Engineer: The target is bacterial holo-[acyl-carrier-protein] synthase: MILGIGTDMTEIDRIRDSIARFGDRFLHRIFTPGEIAYCLRKRASEESFAARFAAKEAAAKALGTGISRGISWQEIEVRRQPGERPTIHFTGRAAERAVAMGIAAAHLSLTHTRGMALATVIVEGPGC

The starting nanobody, numbered sequentially along its chain, is: QLQLVESGGGLVQPGGSLRLSCEASGFSISDVGIYWYRQAPGKQRELVAFISPDGRTDYADSVKGRFTISRDNAKNTVYLQMNSLRPEDTAIYYCAKILITRLRIGEYWGKGTPVTVSS

Co-folded model of the target and the binder:
Amino acid sequence: MILGIGTDMTEIDRIRDSIARFGDRFLHRIFTPGEIAYCLRKRASEESFAARFAAKEAAAKALGTGISRGISWQEIEVRRQPGERPTIHFTGRAAERAVAMGIAAAHLSLTHTRGMALATVIVEGPGC
Amino acid sequence: QLQLVESGGGLVQPGGSLRLSCEASGFSISDVGIYWYRQAPGKQRELVAFISPDGRTDYADSVKGRFTISRDNAKNTVYLQMNSLRPEDTAIYYCAKILITRLRIGEYWGKGTPVTVSS
């Protein structure tokens, strides 16, 4: 049973500009250390950051809250092993919300073009 | 001149402890996040521990509860206290920071300090 869906688009240039203007503090406010480490391994790291920014927004929308009301950017993490699909993981207050909703699974799809990153997150309860 | 210098590595028996140091110059560690990575022979580097500018810490699952990252702003130094060491902790340990230029986002790495856990 689908319990929520979220979609978000992020301009890659806006992420690049935020990094250029606010630097290390922006990155560590928004992204987890694991996300940063992963993104810096990629040749087009700003695309990977933008995709994760969109994914976190999409996940927060799927929870029905957005990034607000005690849910922070750090509590929604995109993880990816080489050669595998990206996944969404909740911690802290985001995890508490997911438990309260009865979420058993979260699914993430990412795509991007030269200028935009798009993310879709679906959260579902147990079984059909 | 931006510089990160690791020290404190060595040979230790399983179950032992070491404290690694990462001394920074050319910037203040209070302004940036500092990472500890490790790389075993033939393997990819892996993130071990992190400390943010505001003191928030994070650890890889494989070291959680055994390793502690901390810093001393007066000495401009970040530490990694490694307890209950295991043979699989054998690696070269690097400290790193994000390097942001007008052209790209990358990493600045220290030279590394080797740690060997063996009986």

Analyst: All structures and binding outcomes here are computed predictions, not measurements.

Engineer: Is G106→E, in the binder's CDR3, good or bad for predicted binding?

Analyst: Very bad. G106 only grazes target L40, and with glutamate there the binder has no reliable placement. A charged side chain may sit poorly beside leucine, or the loop may need glycine's flexibility. The starting sequence remains the working design.

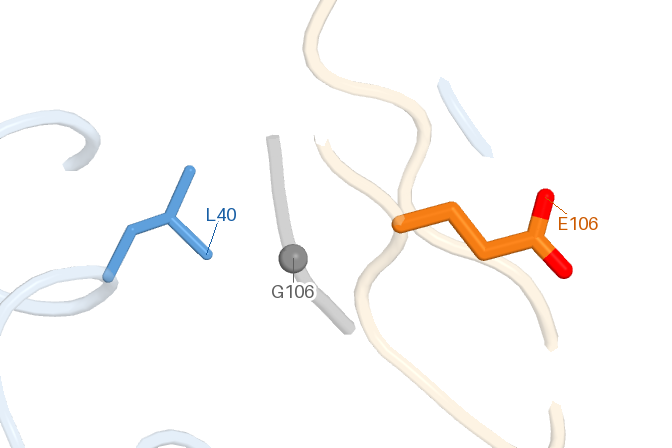
G106→E laid onto the earlier pose, with the old residue gray, the new one orange and target L40 blue. Each close-up shows one of several predicted models, with close polar atoms joined by dashes; the text follows the consensus of the predictions, so the two can differ.

Engineer: Do G33→Y in CDR1 and R56→Y in CDR2 undermine what the working design does well?

Analyst: Yes, predicted binding suffers badly. G33 makes a backbone hydrogen bond to target D24, while R56 bonds to the backbone of target H28 and rests against Q74. The mutant's position is uncertain. A ring replacing glycine could crowd that close approach, but neither substitution is isolated.

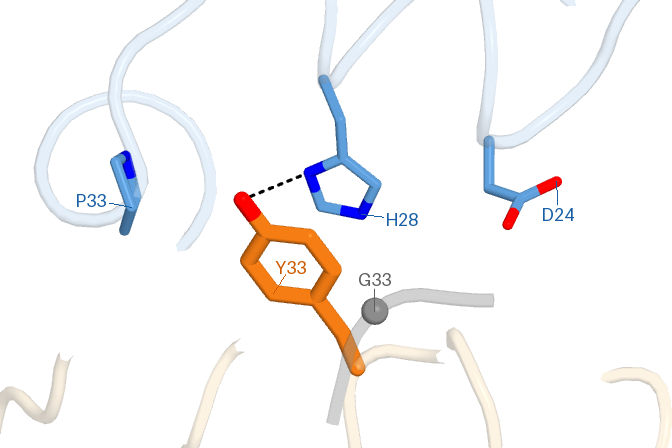
G33→Y with target D24, H28 and P33.

Engineer: Up, down or flat: predicted binding after Y35→P in CDR1 with R56→N?

Analyst: Flat, so the working design stays. Y35 hydrogen-bonds to target H28 and lies against H28 and P33. Neither new residue keeps a steady contact, and binder I98 also loses target H28 and I36. The contacts don't explain why so much loss costs so little.

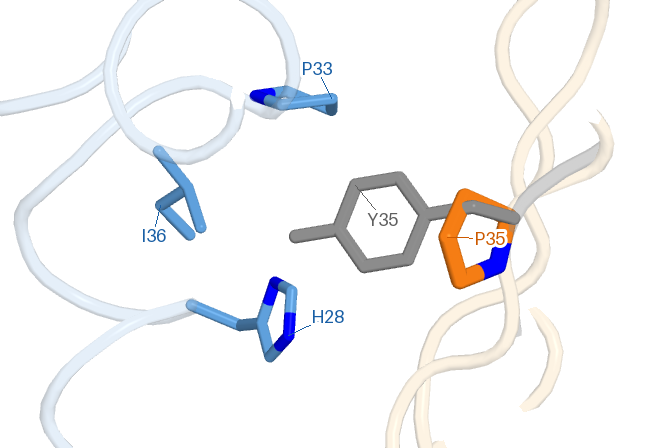
Y35→P with target H28, P33 and I36.

Engineer: If we swap in R56→L alone, does the binder hold on any differently?

Analyst: Yes, its predicted hold weakens. Leucine cannot reproduce arginine's side-chain hydrogen bonding, and no dependable pose emerges. Still, the previous mutant loses the bond to target H28's backbone without a net penalty, so that loss is an incomplete explanation.

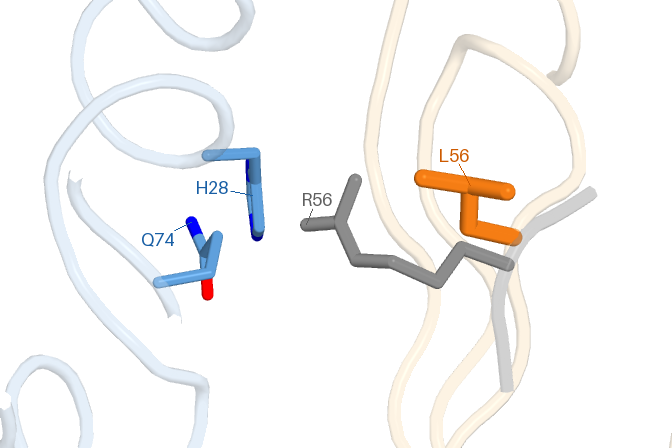
R56→L with target H28 and Q74.

Engineer: Does the CDR2 mutant with F50→N and P53→D show enhanced predicted affinity?

Analyst: No, greatly diminished. F50 covers target H28 and P33, and P53 brushes target D24 and R25. The mutant has no clear binding position. Asparagine gives up a broad nonpolar face, and aspartate might be repelled by D24; either could contribute.

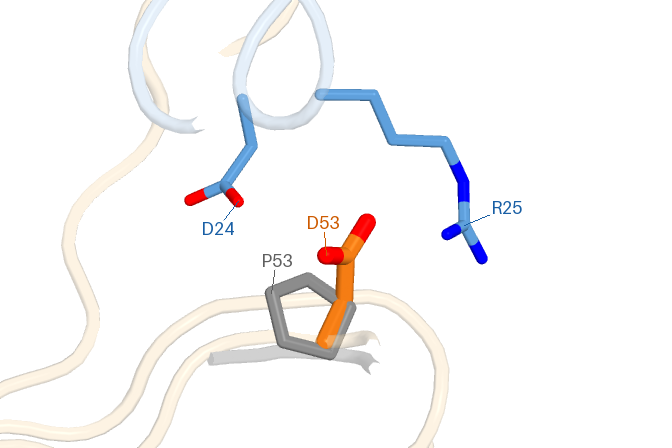
P53→D laid onto the earlier pose, with target D24 and R25.

Engineer: Good or bad for modelled binding: Y35→R with F50→L?

Analyst: Bad. Both original rings lie against target H28 and P33, and without them the binder cannot be placed with confidence. Aromatic faces generally suit histidine and proline rings, which flexible arginine and smaller leucine may cover less well.

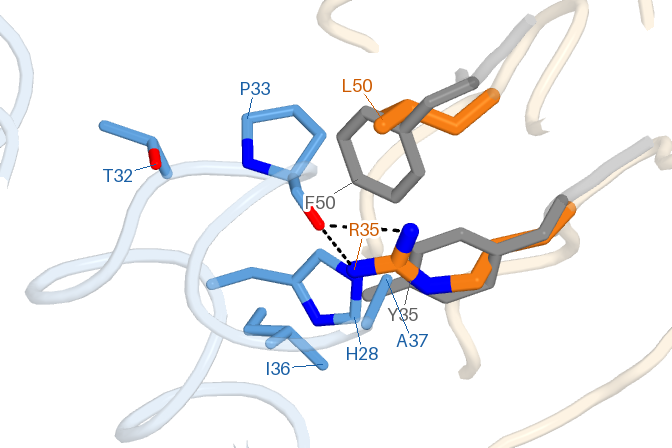
Y35→R and F50→L with target H28, P33 and nearby residues.

Engineer: Do P53→H and D58→W, both in CDR2, undermine the working design?

Analyst: No, they build on it, and predicted binding improves. The old residues hardly reach the target, whereas H53 settles against target R25 and W58 against target P33. The larger rings probably fill unused space at the interface, though their separate shares are unknown. Both enter the working design.

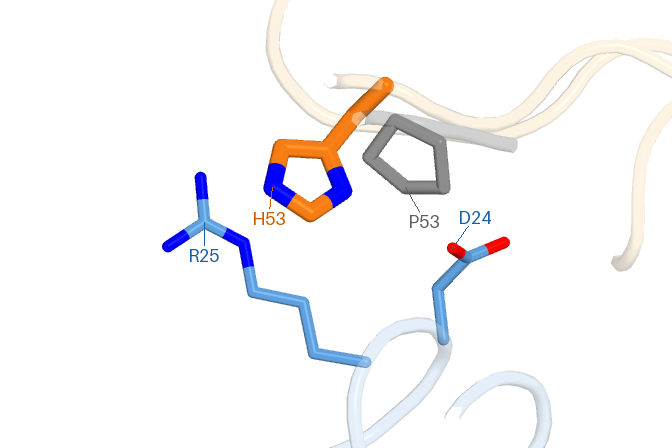
P53→H with target D24 and R25.

Engineer: Is predicted binding up, down or flat after I98→W and E107→W in CDR3?

Analyst: Far down. I98 nestles among target L27, H28 and I36, and E107 leans on target L40. The mutant yields no trustworthy pose. Two tryptophans may be too bulky here, but this pair alone cannot show which is responsible.

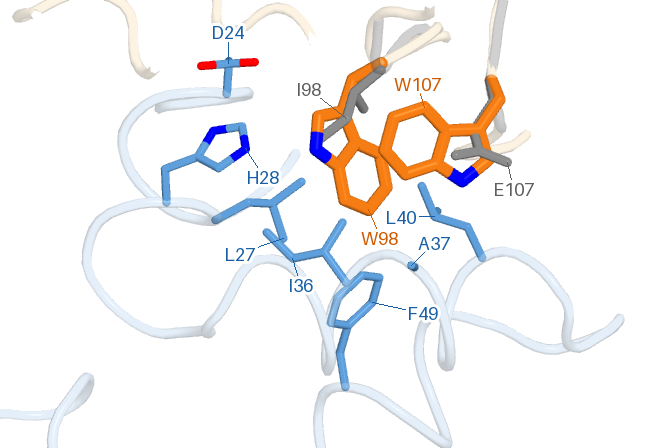
I98→W and E107→W laid onto the earlier pose, with target residues including L27, H28, I36 and L40.

Engineer: With H53→E in CDR2 and I105→L in CDR3, does the binder hold on any differently?

Analyst: Yes, it is predicted to hold less well. E53 stays against target R25 and adds a salt bridge to it, plus a hydrogen bond to target H28. But where I105 reaches target I19, L40, E46 and F49, leucine keeps only L40.

Elsewhere, binder L103 picks up target I19 and L40, and binder I98 trades target L27 for L40. Binder V32 and Y35 lose their packing against target D24 and H28, respectively. The rearranged packing seems to outweigh the polar gains.

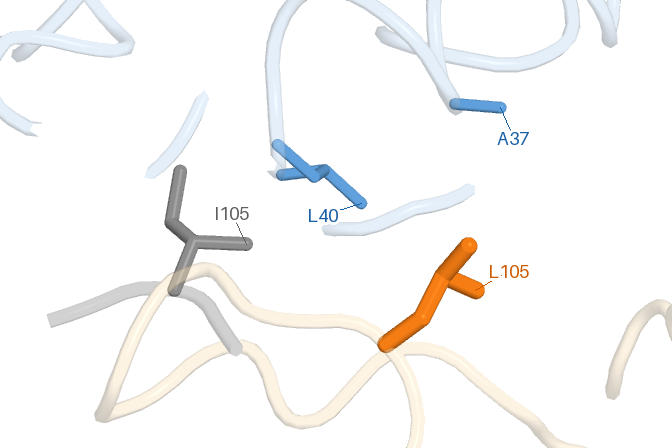
I105→L with target A37 and L40, the old binder laid onto the new pose.

Engineer: Does S30→Y in CDR1, together with I105→W, enhance predicted affinity?

Analyst: No, it falls steeply. S30 only skims target R25, while I105 occupies the largely nonpolar patch around target I19, L40 and F49. The mutant's arrangement is unresolved. Tryptophan may overfill that patch, although the tyrosine could also matter.

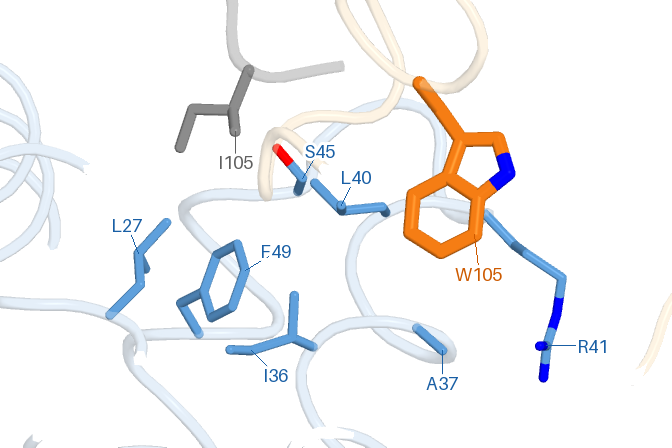
I105→W laid onto the earlier pose, with target residues including L27, L40 and F49.

Engineer: Is S52→N, in CDR2, good or bad for predicted binding?

Analyst: Good, and it joins the working design. Serine has no lasting contact, whereas asparagine just reaches target D24 and H28. Its longer, neutral amide may suit these polar neighbours, though such light contact explains the gain only in part.

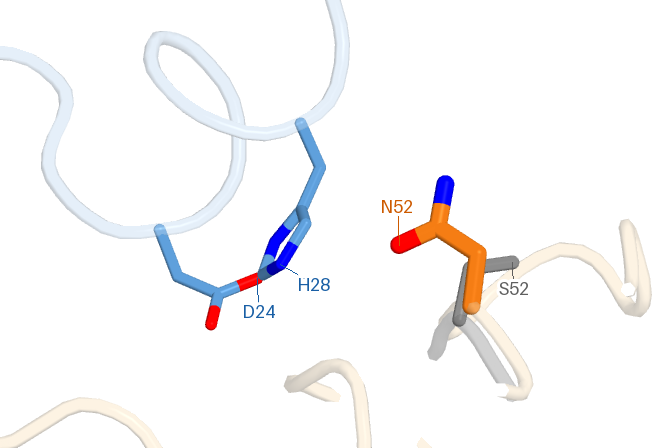
S52→N with target D24 and H28.

Engineer: Do G33→Y and Y35→I, both in CDR1, undermine the working design?

Analyst: Yes, severely, in the prediction. G33 and Y35 hydrogen-bond to target D24 and H28, respectively, and the mutant has no convincing pose. Both mutants carrying Y33 fare very poorly, which suggests there is little room at that position, though each has a second substitution.

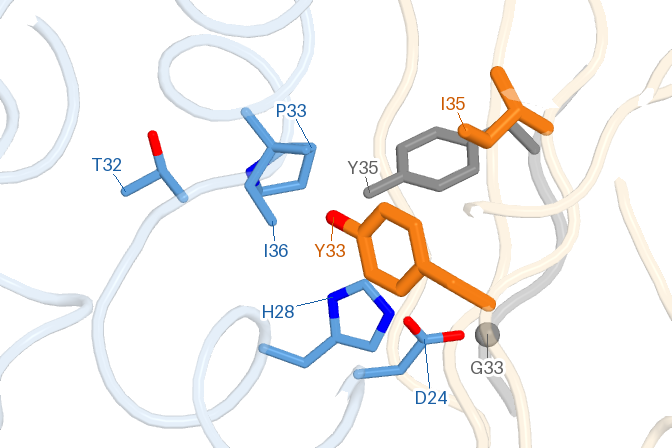
G33→Y and Y35→I with target residues including D24, H28 and P33.

Engineer: Up, down or flat: computed binding after I105→P?

Analyst: Sharply down. In the working design, I105 touches target I19, L40 and F49; with proline, the binder's placement becomes unreliable. Proline has less reach and restricts the backbone. Alongside the leucine and tryptophan mutants, this suggests that the patch needs isoleucine's shape as well as its nonpolar character.

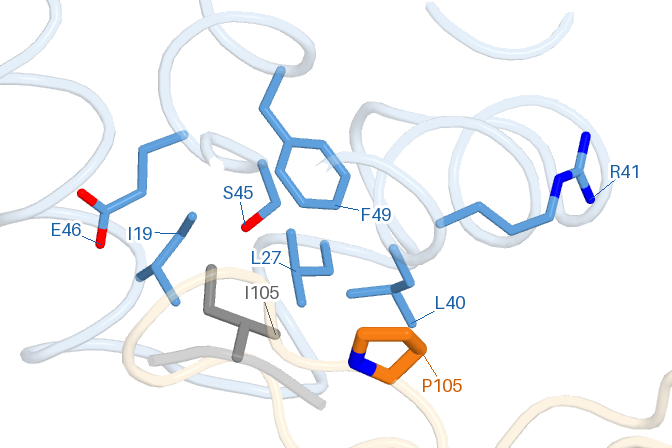
I105→P laid onto the earlier pose, with target residues including I19, L40 and F49.

Engineer: If we swap in F50→H and R56→N, does the hold change?

Analyst: Yes, the predicted hold is much weaker. F50 lies over target H28 and P33, and R56 now hydrogen-bonds to target Q74 as well as the H28 backbone. The mutant's contacts cannot be assigned. Since N56 is tolerated alongside P35 in an earlier background, suspicion falls on the smaller, more polar ring at 50, without proof.

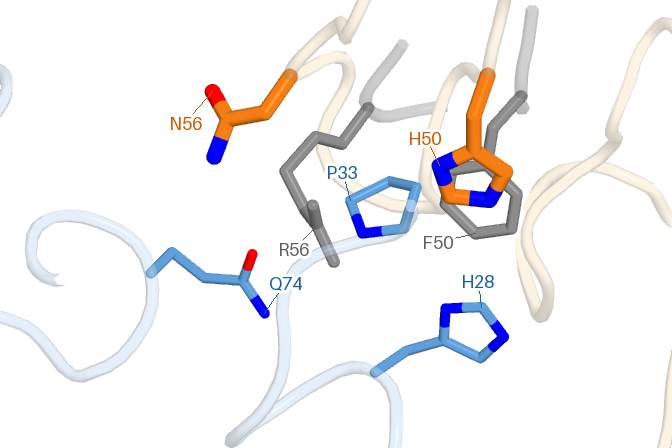
F50→H and R56→N with target H28, P33 and Q74.

Engineer: Does the mutant with S28→L in CDR1 and E107→W show enhanced predicted affinity?

Analyst: Yes, enhanced, and both are carried forward. Binder position 28 makes no steady contact before or after. W107 keeps target L40 and adds I36, while binder H53 gains a hydrogen bond to target R25. The indole plausibly suits those nonpolar side chains better than glutamate does, though its effect is not isolated. This also points to I98→W as the likelier problem in the double-tryptophan mutant.

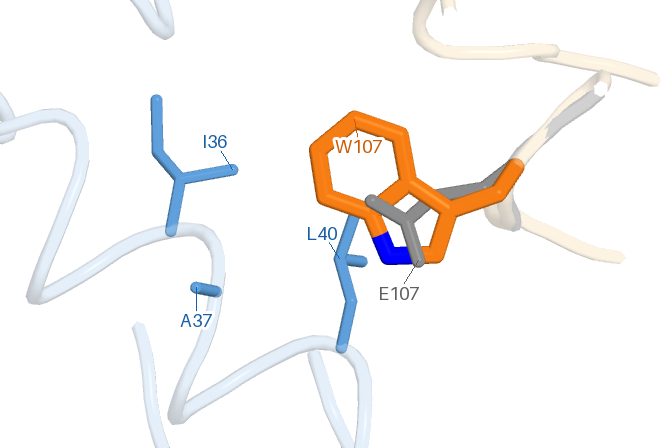
E107→W with target I36, A37 and L40.

Engineer: Good or bad for predicted binding: I98→M with I100→T, in CDR3?

Analyst: Bad. M98 keeps target L27, H28 and I36 and adds D24 and L40; T100 keeps target I19 and G23 and adds D24. Binder N52 gains a hydrogen bond to target H28 and binder I105 gains contact with target F49, but H53 loses its bond to R25. These mostly wider contacts don't explain the decline. Methionine's flexibility or threonine's polarity may carry a cost.

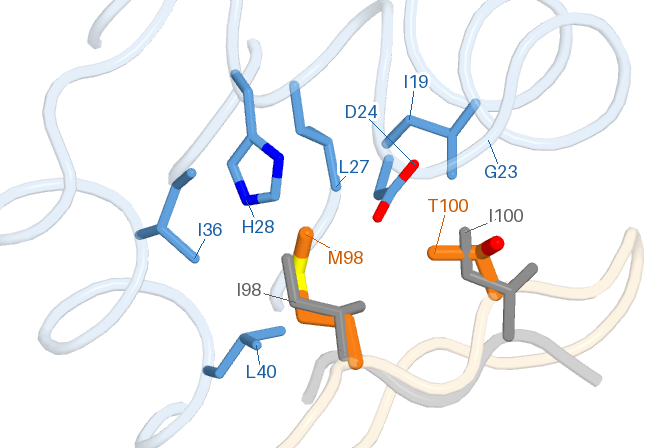
I98→M and I100→T with target I19, G23, D24, L27, H28, I36 and L40.

Engineer: Do Y35→I and I100→L undermine what the working design does well?

Analyst: Yes, predicted binding weakens. Binder I35 scarcely reaches target H28, giving up tyrosine's hydrogen bond and its contact with target P33. L100 keeps target G23 but loses I19. Target R25 gains a salt bridge with binder D31 and loses its hydrogen bond with H53. Poorer packing at either substituted position could be responsible.

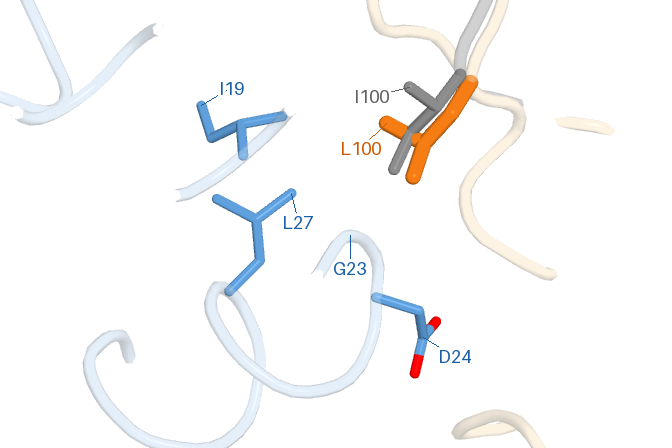
I100→L with target I19, G23, D24 and L27.

Engineer: Up, down or flat: predicted binding after D31→E in CDR1?

Analyst: Flat, so aspartate stays. D31 forms a salt bridge with target R25 in the starting design, but here either acid only brushes target D24 and R25. Framework R45 gains a backbone hydrogen bond with target R41, to no evident benefit.

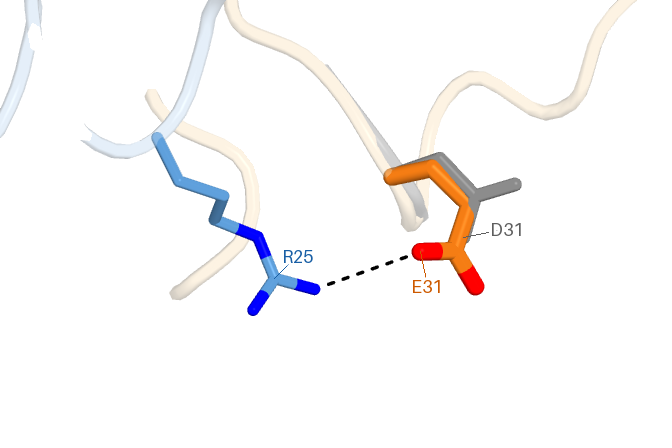
D31→E with target R25.

Engineer: Which design is best overall?

Analyst: The one carrying S28→L, S52→N, P53→H, D58→W and E107→W, which has a confidently modelled interface and is predicted to bind far better than the start: QLQLVESGGGLVQPGGSLRLSCEASGFLISDVGIYWYRQAPGKQRELVAFINHDGRTWYADSVKGRFTISRDNAKNTVYLQMNSLRPEDTAIYYCAKILITRLRIGWYWGKGTPVTVSS

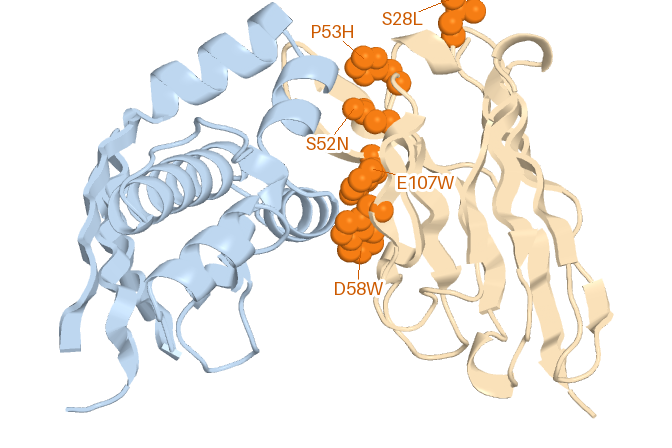
The final complex, with the target pale blue, the binder pale orange and side chains that differ from the start as orange spheres.

Engineer: What does this target want from a binder?

Analyst: The predictions favor close coverage of a mostly helical surface. Around target H28 and P33, they favor aromatic binder residues, Y35, F50 and W58, supported by framework L47. Along the nonpolar stretch, they favor isoleucines: I98 against target L27, H28 and I36, I100 against I19 and G23, and I105 against I19 and L40. There is room for a large ring at binder 107, over target I36 and L40.

At the polar edge, they favor binder V32 and a small G33 beside target D24, N52 against target H28, and H53 bonding to target R25. Binder R56 links target H28 and Q74, although it and Y35 can be replaced together in one mutant without a net predicted loss.

The predictions disfavor glutamate at binder 106, proline at 105 and leucine at 56. Less directly, paired substitutions argue against bulk at 33, 98 or 105 and against replacing F50 or I100. Extra contacts or a new salt bridge do not ensure better predicted binding; the gains come where the binder extends its reach while keeping those core side chains.